The target is the chloroplast large ribosomal subunit protein uL22c from Nitzschia.

Target sequence: MMTQQYYKAIIKYVKMSPLKIRRVINQIRGCSYENALMIIRFLPYRATKPIWKLINSAVANAVYQKKLDKKKLFITQIFVNEGPKLKKLRFRAKGKTNKVLKPTSHITIALKEQI

Starting nanobody, numbered sequentially along the chain: QVQLVESGGGLVQAGGSLRLSCVVSGSISGRYIMGWYRQAPGKQRELVAAIPYRGEIYYVDSVKGRFTISKDNAKKTVYLQMNSLKPEDTADYFCNLRRLLDYPTQVWGQGTQVTVSS

Predicted starting complex, target first:
Amino acid sequence: MMTQQYYKAIIKYVKMSPLKIRRVINQIRGCSYENALMIIRFLPYRATKPIWKLINSAVANAVYQKKLDKKKLFITQIFVNEGPKLKKLRFRAKGKTNKVLKPTSHITIALKEQI
Amino acid sequence: QVQLVESGGGLVQAGGSLRLSCVVSGSISGRYIMGWYRQAPGKQRELVAAIPYRGEIYYVDSVKGRFTISKDNAKKTVYLQMNSLKPEDTADYFCNLRRLLDYPTQVWGQGTQVTVSS
Repeated sequence: MMTQQYYKAIIKYVKMSPLKIRRVINQIRGCSYENALMIIRFLPYRATKPIWKLINSAVANAVYQKKLDKKKLFITQIFVNEGPKLKKLRFRAKGKTNKVLKPTSHITIALKEQI
Repeated sequence: QVQLVESGGGLVQAGGSLRLSCVVSGSISGRYIMGWYRQAPGKQRELVAAIPYRGEIYYVDSVKGRFTISKDNAKKTVYLQMNSLKPEDTADYFCNLRRLLDYPTQVWGQGTQVTVSS
């Protein structure tokens, strides 16, 4: 392989379950940068927004910090892990509150140049 | 199984036009994207244009305004109209079908060569 450099990034505490994240990242694993963005445009899922932002941020940093060629980048790894559940209070009549647990996710992406 | 067969490639002078066809055999249902990709010698295969089962057509910037992707559902055919061809458009052109499943699958055609001379 001509280049040994790659770029890895993680976004933590995304307020969405890992299942919802996996529906999107499974579509784009192994795709080129441009192909991944094309596929994401056609998916009707809410998870597309944070993943779009992650991909664009990771690519920009890969170009800026590692001098990688944007046109040659592909997603070598992308996966999601469960984060901590966040407690949220729900106000009710009579001054009582309920605790609701909201899932979070951590998304990791690795980009590499393809020769 | 689904199979894709491309046709319409050839040699053309710069500024000329070609129309590529991709005939689909088999049944397609559900969520999918059909597209055209190209690969020049020594280069990566790159997206050119895509047409989804539903929604907006997509073009890469380098072909926008010159290329038009379309489909004919009755003939099970996807077309790529290529106008104002440039030498840098020279490549093998491949039809692709991607099913948007939890574990997506792809089908590729064998390709059709487009050569644009100066």

None of these binders has been made or tested, so all structures and effects on binding are predictions.

The first step is p.Pro104Val in the binder's CDR3, where the proline rests against the target's Asn26 and Gln27. The predicted effect is neutral, and the starting design remains the running best. Valine keeps the contact with Gln27 and gives up Asn26, which suggests that the proline ring is not essential here.

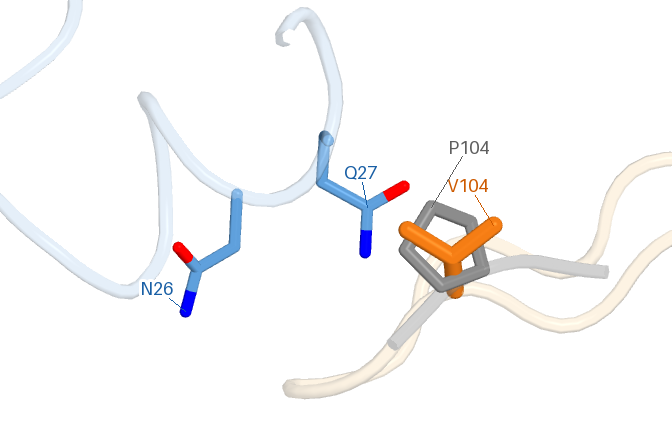
Close-up of p.Pro104Val by target Asn26 and Gln27, with the old side chain gray, the new one orange and target residues blue. Here and below, any dashes link polar atoms that lie close in one sampled model; the description keeps to bonds found in a majority of the models.

Nearby, p.Asp102Leu replaces a CDR3 aspartate that only grazes the target's Asn26 and Gln27. This variant is expected to be a weaker binder and is dropped. Leucine finds no lasting partner, and the nanobody shifts. Binder Leu101 and Pro104 lose their hold on Gln27, while binder Arg98 trades its hydrogen bond to that residue's backbone for one to its side chain. Binder Leu47 gains a contact with target Asn35, apparently too little to compensate.

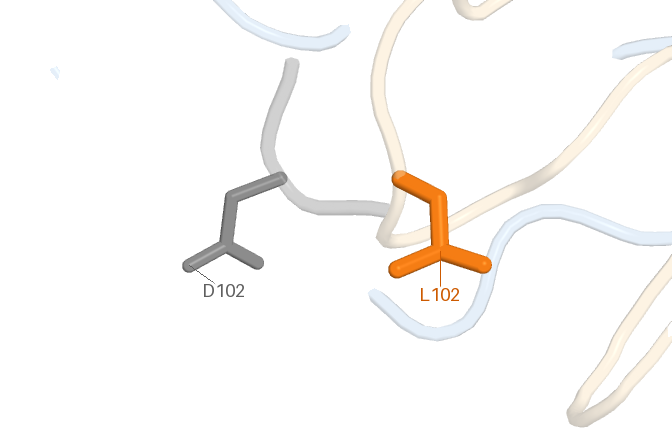
Close-up of p.Asp102Leu, with the old binder laid onto the new pose.

Binder Leu101, also in CDR3, hydrogen-bonds to target Gln27 through its backbone. The substitution p.Leu101Arg is neither favored nor disfavored by the calculation and is not kept. The bond survives, as is reasonable for an interaction made by main-chain atoms that both residues share.

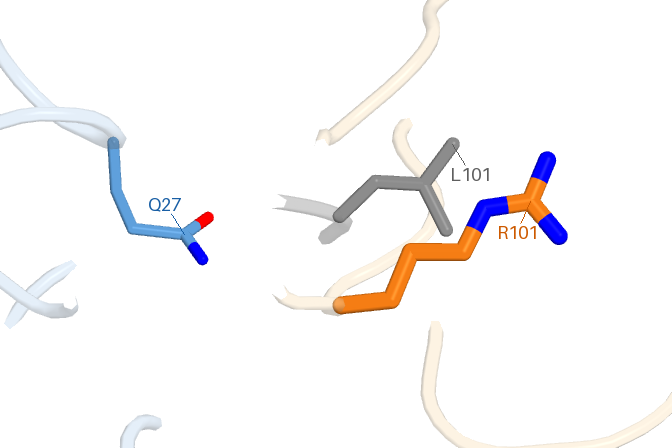
Close-up of p.Leu101Arg with target Gln27.

In CDR1, p.Ile33Ala shortens a side chain that lies against the target's Met38, Ile39 and Phe42. The predicted effect is strongly negative, and the substitution is rejected. The variant cannot be placed reliably on the target. A methyl group probably covers too little of this hydrophobic helix face, which the branched isoleucine fits well.

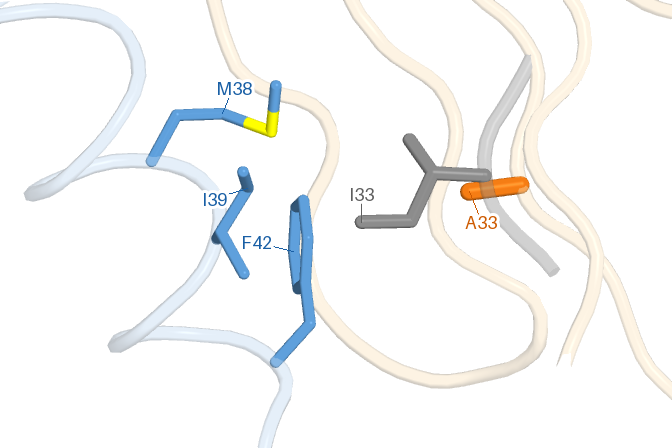
Close-up of p.Ile33Ala with target Met38, Ile39 and Phe42, the variant laid onto the earlier pose.

The next step, p.Leu101Tyr, puts an aromatic ring on the binder residue whose backbone bonds to target Gln27. By the score it is level with the running best, which stays in place. The hydrogen bond persists, and the ring finds no additional partner.

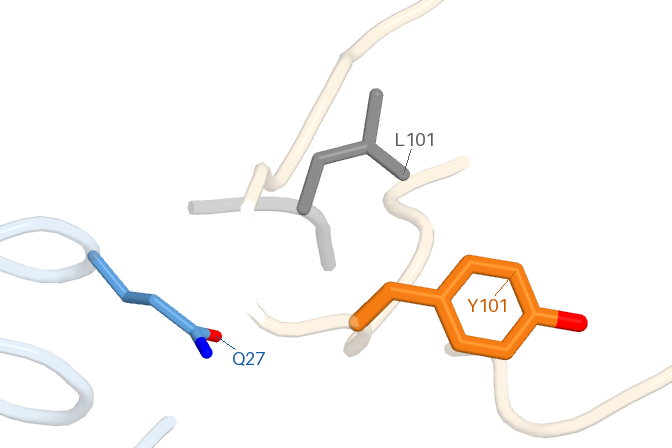
Close-up of p.Leu101Tyr with target Gln27.

Binder Tyr58 in CDR2 lies across the target's Met38, Arg41 and Phe42. Changing it with p.Tyr58Asp is computed to be unfavorable, so the tyrosine stays. The variant's position on the target becomes uncertain. Aspartate could in principle pair with Arg41, but it likely cannot replace the broad surface that the ring offers to methionine and phenylalanine.

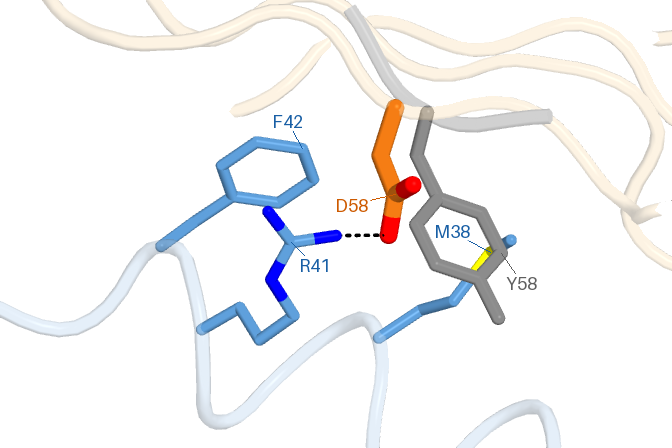
Close-up of p.Tyr58Asp with target Met38, Arg41 and Phe42.

With p.Glu56Arg, the charge is reversed at a CDR2 position that just brushes the target's Arg41 and Phe42. Predicted binding is essentially unchanged, and glutamate is retained. Arginine makes the same marginal contacts. Since even a positive charge near Arg41 carries no clear penalty, this side chain probably points largely into solvent.

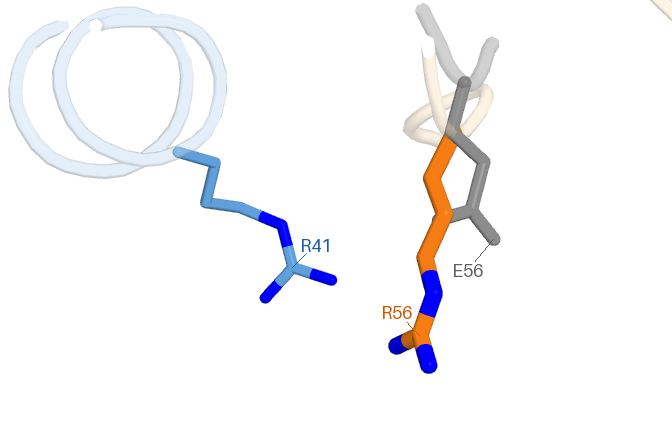
Close-up of p.Glu56Arg with target Arg41.

The adjacent CDR2 residue, Ile57, has no persistent contact with the target, and p.Ile57Thr makes it smaller and more polar. The variant is expected to be a stronger binder and becomes the running best. Threonine does not engage the target either, but binder Tyr58 gains a hydrogen bond to target Glu34. The benefit may be indirect, through a small adjustment of the strand that carries the tyrosine.

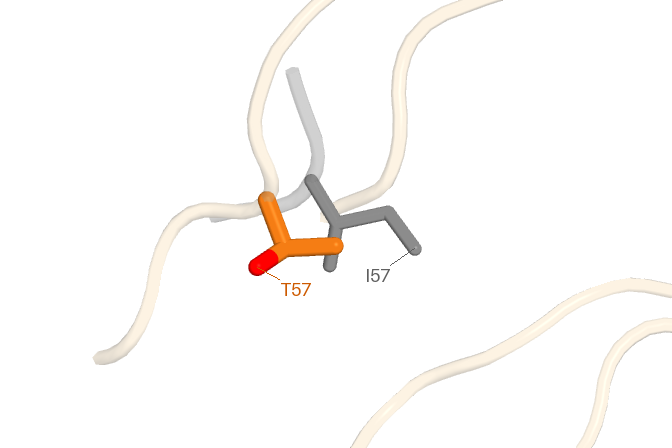
Close-up of p.Ile57Thr, with no target residue near enough to be drawn.

The paired substitution p.Arg98Tyr/p.Leu100Gly alters CDR3, where Arg98 hydrogen-bonds to the backbone of target Gln27 and touches Ile39, and Leu100 leans on target Leu43. The pair is heavily disfavored by the calculation and is discarded. No dependable binding mode emerges. Losing the arginine's bond, removing the leucine's nonpolar surface and loosening the loop with glycine could all contribute, and this step cannot separate them.

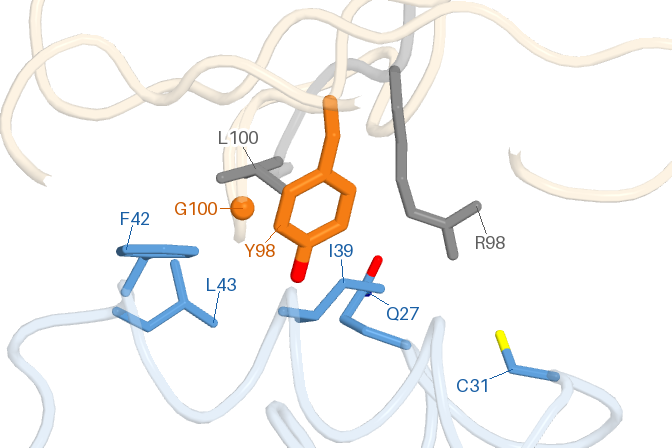
Close-up of p.Arg98Tyr/p.Leu100Gly with target Gln27, Cys31, Ile39, Phe42 and Leu43.

On its own, p.Arg98Ile replaces the binder arginine that reaches the target's Gln27 backbone and Ile39. The result is far inferior by the score and is not carried forward. Again the complex cannot be modelled with confidence, so losing Arg98 is damaging even with Leu100 intact. The position seems to need a long, flexible hydrogen-bond donor, a role that neither isoleucine nor the rigid tyrosine fills.

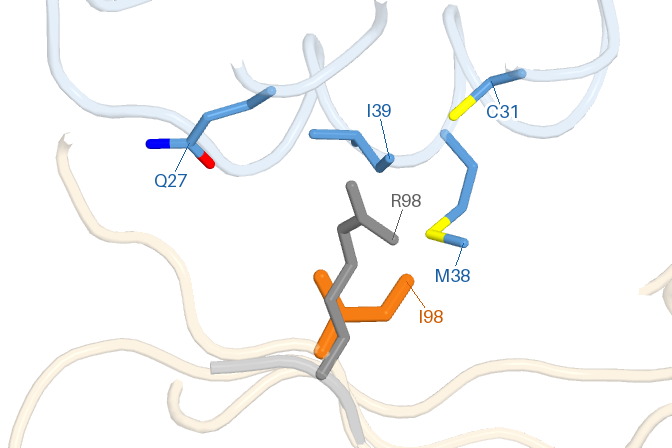
Close-up of p.Arg98Ile with target Gln27, Cys31, Met38 and Ile39.

Returning to binder Leu101 and its main-chain bond to target Gln27, p.Leu101Asp introduces a negative charge. The calculation shows no real preference, and leucine stays. The bond is again preserved. With aliphatic, aromatic, basic and acidic residues performing alike, the backbone appears to do the work here.

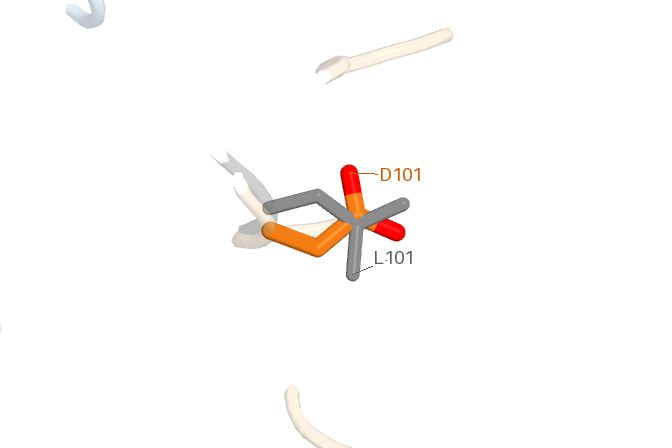
Close-up of p.Leu101Asp, with no target residue near enough to be drawn.

In CDR2, p.Pro52Asn replaces a proline that sits against target Phe42. This is computed to be highly favorable, and the variant, which also carries Thr57, becomes the running best. Asparagine touches the same Phe42, so the contacts do not explain the gain. One possibility is that removing proline's backbone constraint lets the loop settle more comfortably.

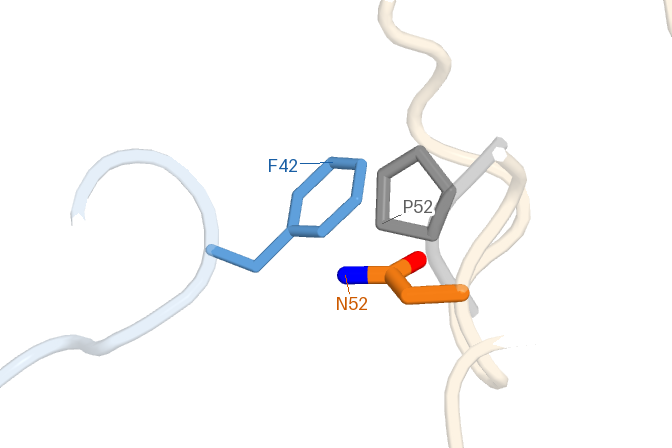
Close-up of p.Pro52Asn with target Phe42.

The following step, p.Asn52Leu, swaps that binder asparagine beside target Phe42 for a nonpolar residue of similar size. The predicted effect is negligible, and Asn52 is kept. Leucine also contacts Phe42. That the two perform alike suggests the earlier gain came more from removing proline than from adding an amide.

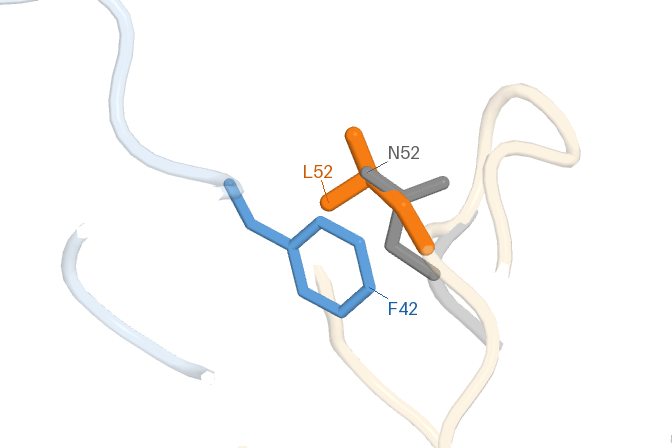
Close-up of p.Asn52Leu with target Phe42.

Binder Ala50 in CDR2 sits against target Met38, and p.Ala50Met lengthens it considerably. The variant is expected to be a much weaker binder and is set aside. Methionine reaches both Met38 and Phe42 of the target, and binder Pro104 picks up target Asn26. However, binder Ile33 loses Met38, binder Tyr58 loses its hydrogen bond to target Glu34, and binder Val60 loses its contact with Glu34. The long side chain probably crowds a snug site and displaces its neighbours.

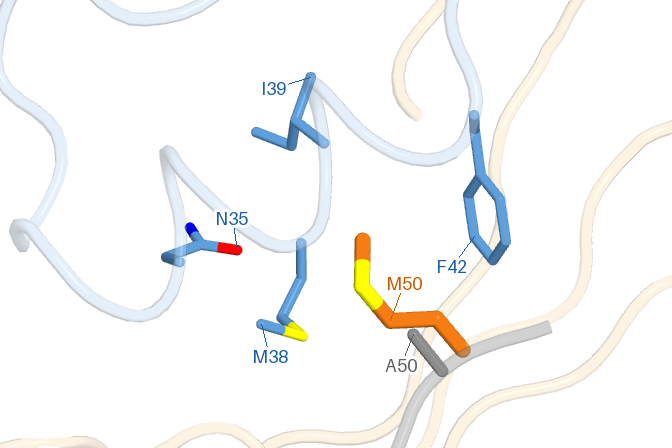
Close-up of p.Ala50Met with target Asn35, Met38, Ile39 and Phe42.

Back in CDR3, p.Leu100Val trims the residue that leans on target Leu43. The variant ties with the running best by the score and is not adopted. Valine only skims the target's Gln27 and Leu43, so close contact with Leu43 appears to be a minor contribution.

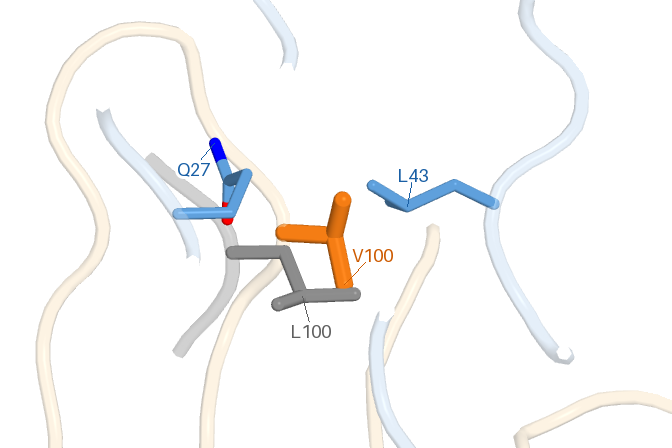
Close-up of p.Leu100Val with target Gln27 and Leu43.

The substitutions p.Asp102Trp/p.Tyr103Thr change adjacent CDR3 residues at the edge of the interface: Asp102 grazes the target's Asn26 and Gln27, and Tyr103 grazes Asn26. The predicted effect is positive, and both join the running best. Trp102 spreads over the target's Leu19, Arg22 and Arg23 and hydrogen-bonds through its backbone to Asn26. Thr103 has no stable contact, while binder Pro104 gains one with Asn26. An indole suits leucine and the long arginine side chains, and may reach surface that the smaller Leu102 did not. Neither substitution is tried alone, however, so the credit belongs to the pair.

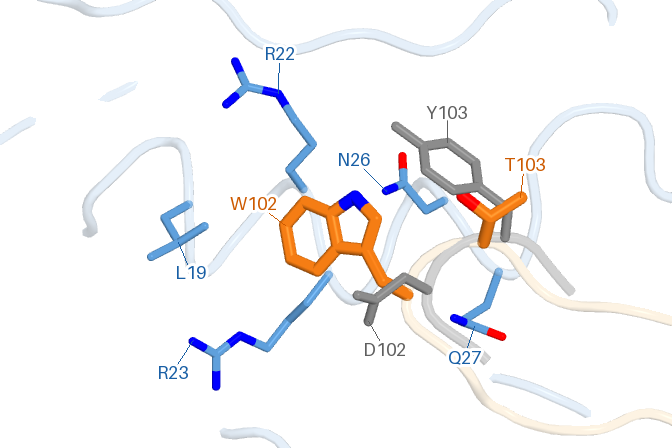
Close-up of p.Asp102Trp/p.Tyr103Thr with target Leu19, Arg22, Arg23, Asn26 and Gln27.

With p.Ile33Lys, a charged residue takes the CDR1 position facing the target's Met38, Ile39 and Phe42. The calculation strongly disfavors it, and isoleucine stays. No reliable arrangement of the complex is found, probably because burying lysine's charge against these nonpolar residues is costly. Taken with the alanine result, this suggests that the site needs both bulk and hydrophobicity.

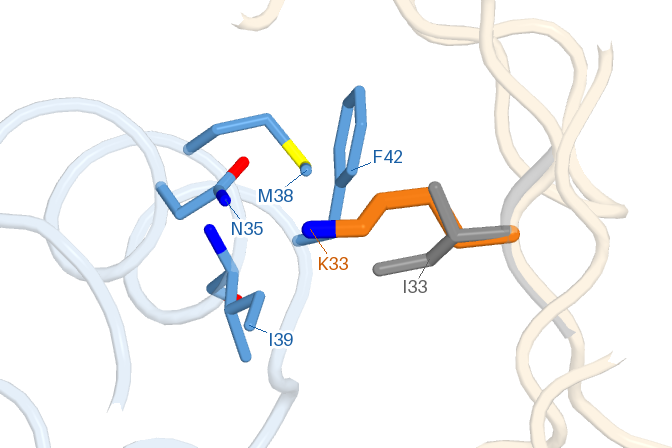
Close-up of p.Ile33Lys with target Asn35, Met38, Ile39 and Phe42, the variant laid onto the earlier pose.

Next, p.Ala50Thr modestly enlarges the binder residue that touches target Met38. It is computed to be about neutral, and alanine is retained. Threonine keeps the Met38 contact. Elsewhere, the binder's framework Gln44 gains a hydrogen bond to the backbone of target Gln114, and binder Leu100 moves from target Leu43 to Gln27. The site seems to have room for a small branched residue, though not for methionine.

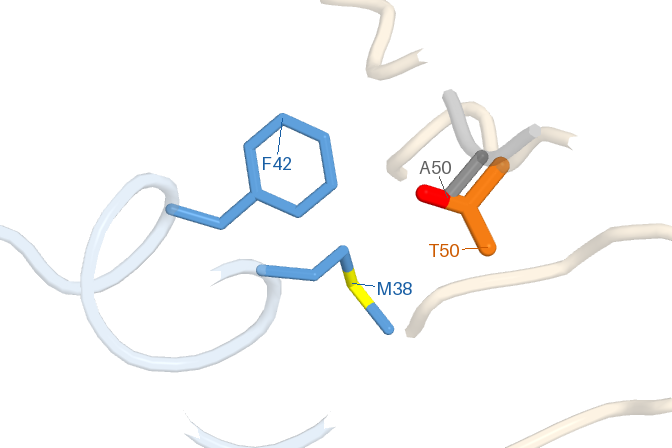
Close-up of p.Ala50Thr with target Met38 and Phe42.

In p.Ile33Lys/p.Ile51Met, lysine replaces the binder isoleucine lying on the target's Met38, Ile39 and Phe42, and methionine replaces a CDR2 isoleucine that just brushes Phe42. The combination is markedly inferior by the score and is rejected. Its placement on the target is uncertain. Lys33 alone already has this effect, so Met51 offers no rescue, and its own influence remains unknown.

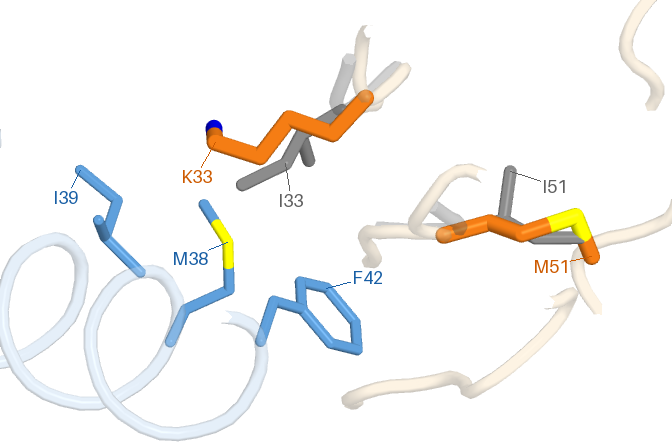
Close-up of p.Ile33Lys/p.Ile51Met with target Met38, Ile39 and Phe42, the variant laid onto the earlier pose.

The best design overall carries p.Pro52Asn/p.Ile57Thr/p.Asp102Trp/p.Tyr103Thr. It is expected to be a much stronger binder than the starting nanobody, and its interface is modelled with confidence.

Final sequence: QVQLVESGGGLVQAGGSLRLSCVVSGSISGRYIMGWYRQAPGKQRELVAAINYRGETYYVDSVKGRFTISKDNAKKTVYLQMNSLKPEDTADYFCNLRRLLWTPTQVWGQGTQVTVSS

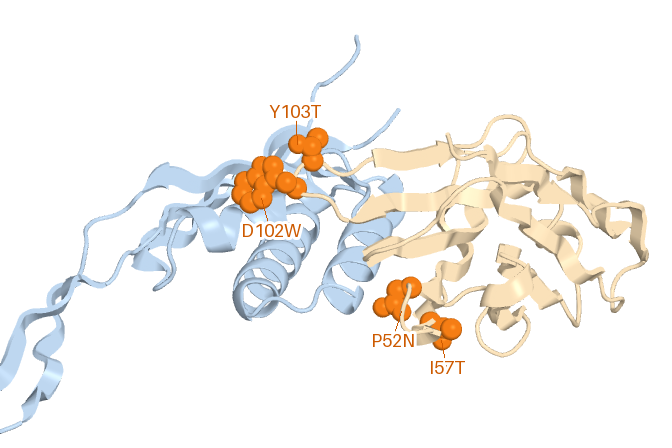
The whole final complex, with the target pale blue, the binder pale orange and the side chains that differ from the start as orange spheres.

The predictions favor a binder that closely covers the target's hydrophobic Met38, Ile39 and Phe42. This calls for a bulky nonpolar residue such as isoleucine at binder position 33, a small one such as alanine or threonine at 50, and tyrosine at 58, which can also hydrogen-bond to target Glu34. Beside this patch, asparagine or leucine is preferred to proline at binder position 52, and threonine to isoleucine at 57, probably for reasons of backbone shape.

In CDR3, the predictions favor arginine at 98 to reach the backbone of target Gln27, and tryptophan at 102, paired with threonine at 103, to extend the interface over the target's Leu19, Arg22 and Arg23. Binder position 101 contributes through its backbone and accepts varied side chains, while 56, 100 and 104 each tolerate the substitution tried there alone. The changes to avoid are shrinking or charging binder Ile33, replacing Tyr58 with a short acid, crowding position 50, giving up Arg98, and putting leucine at 102, where it finds no partner.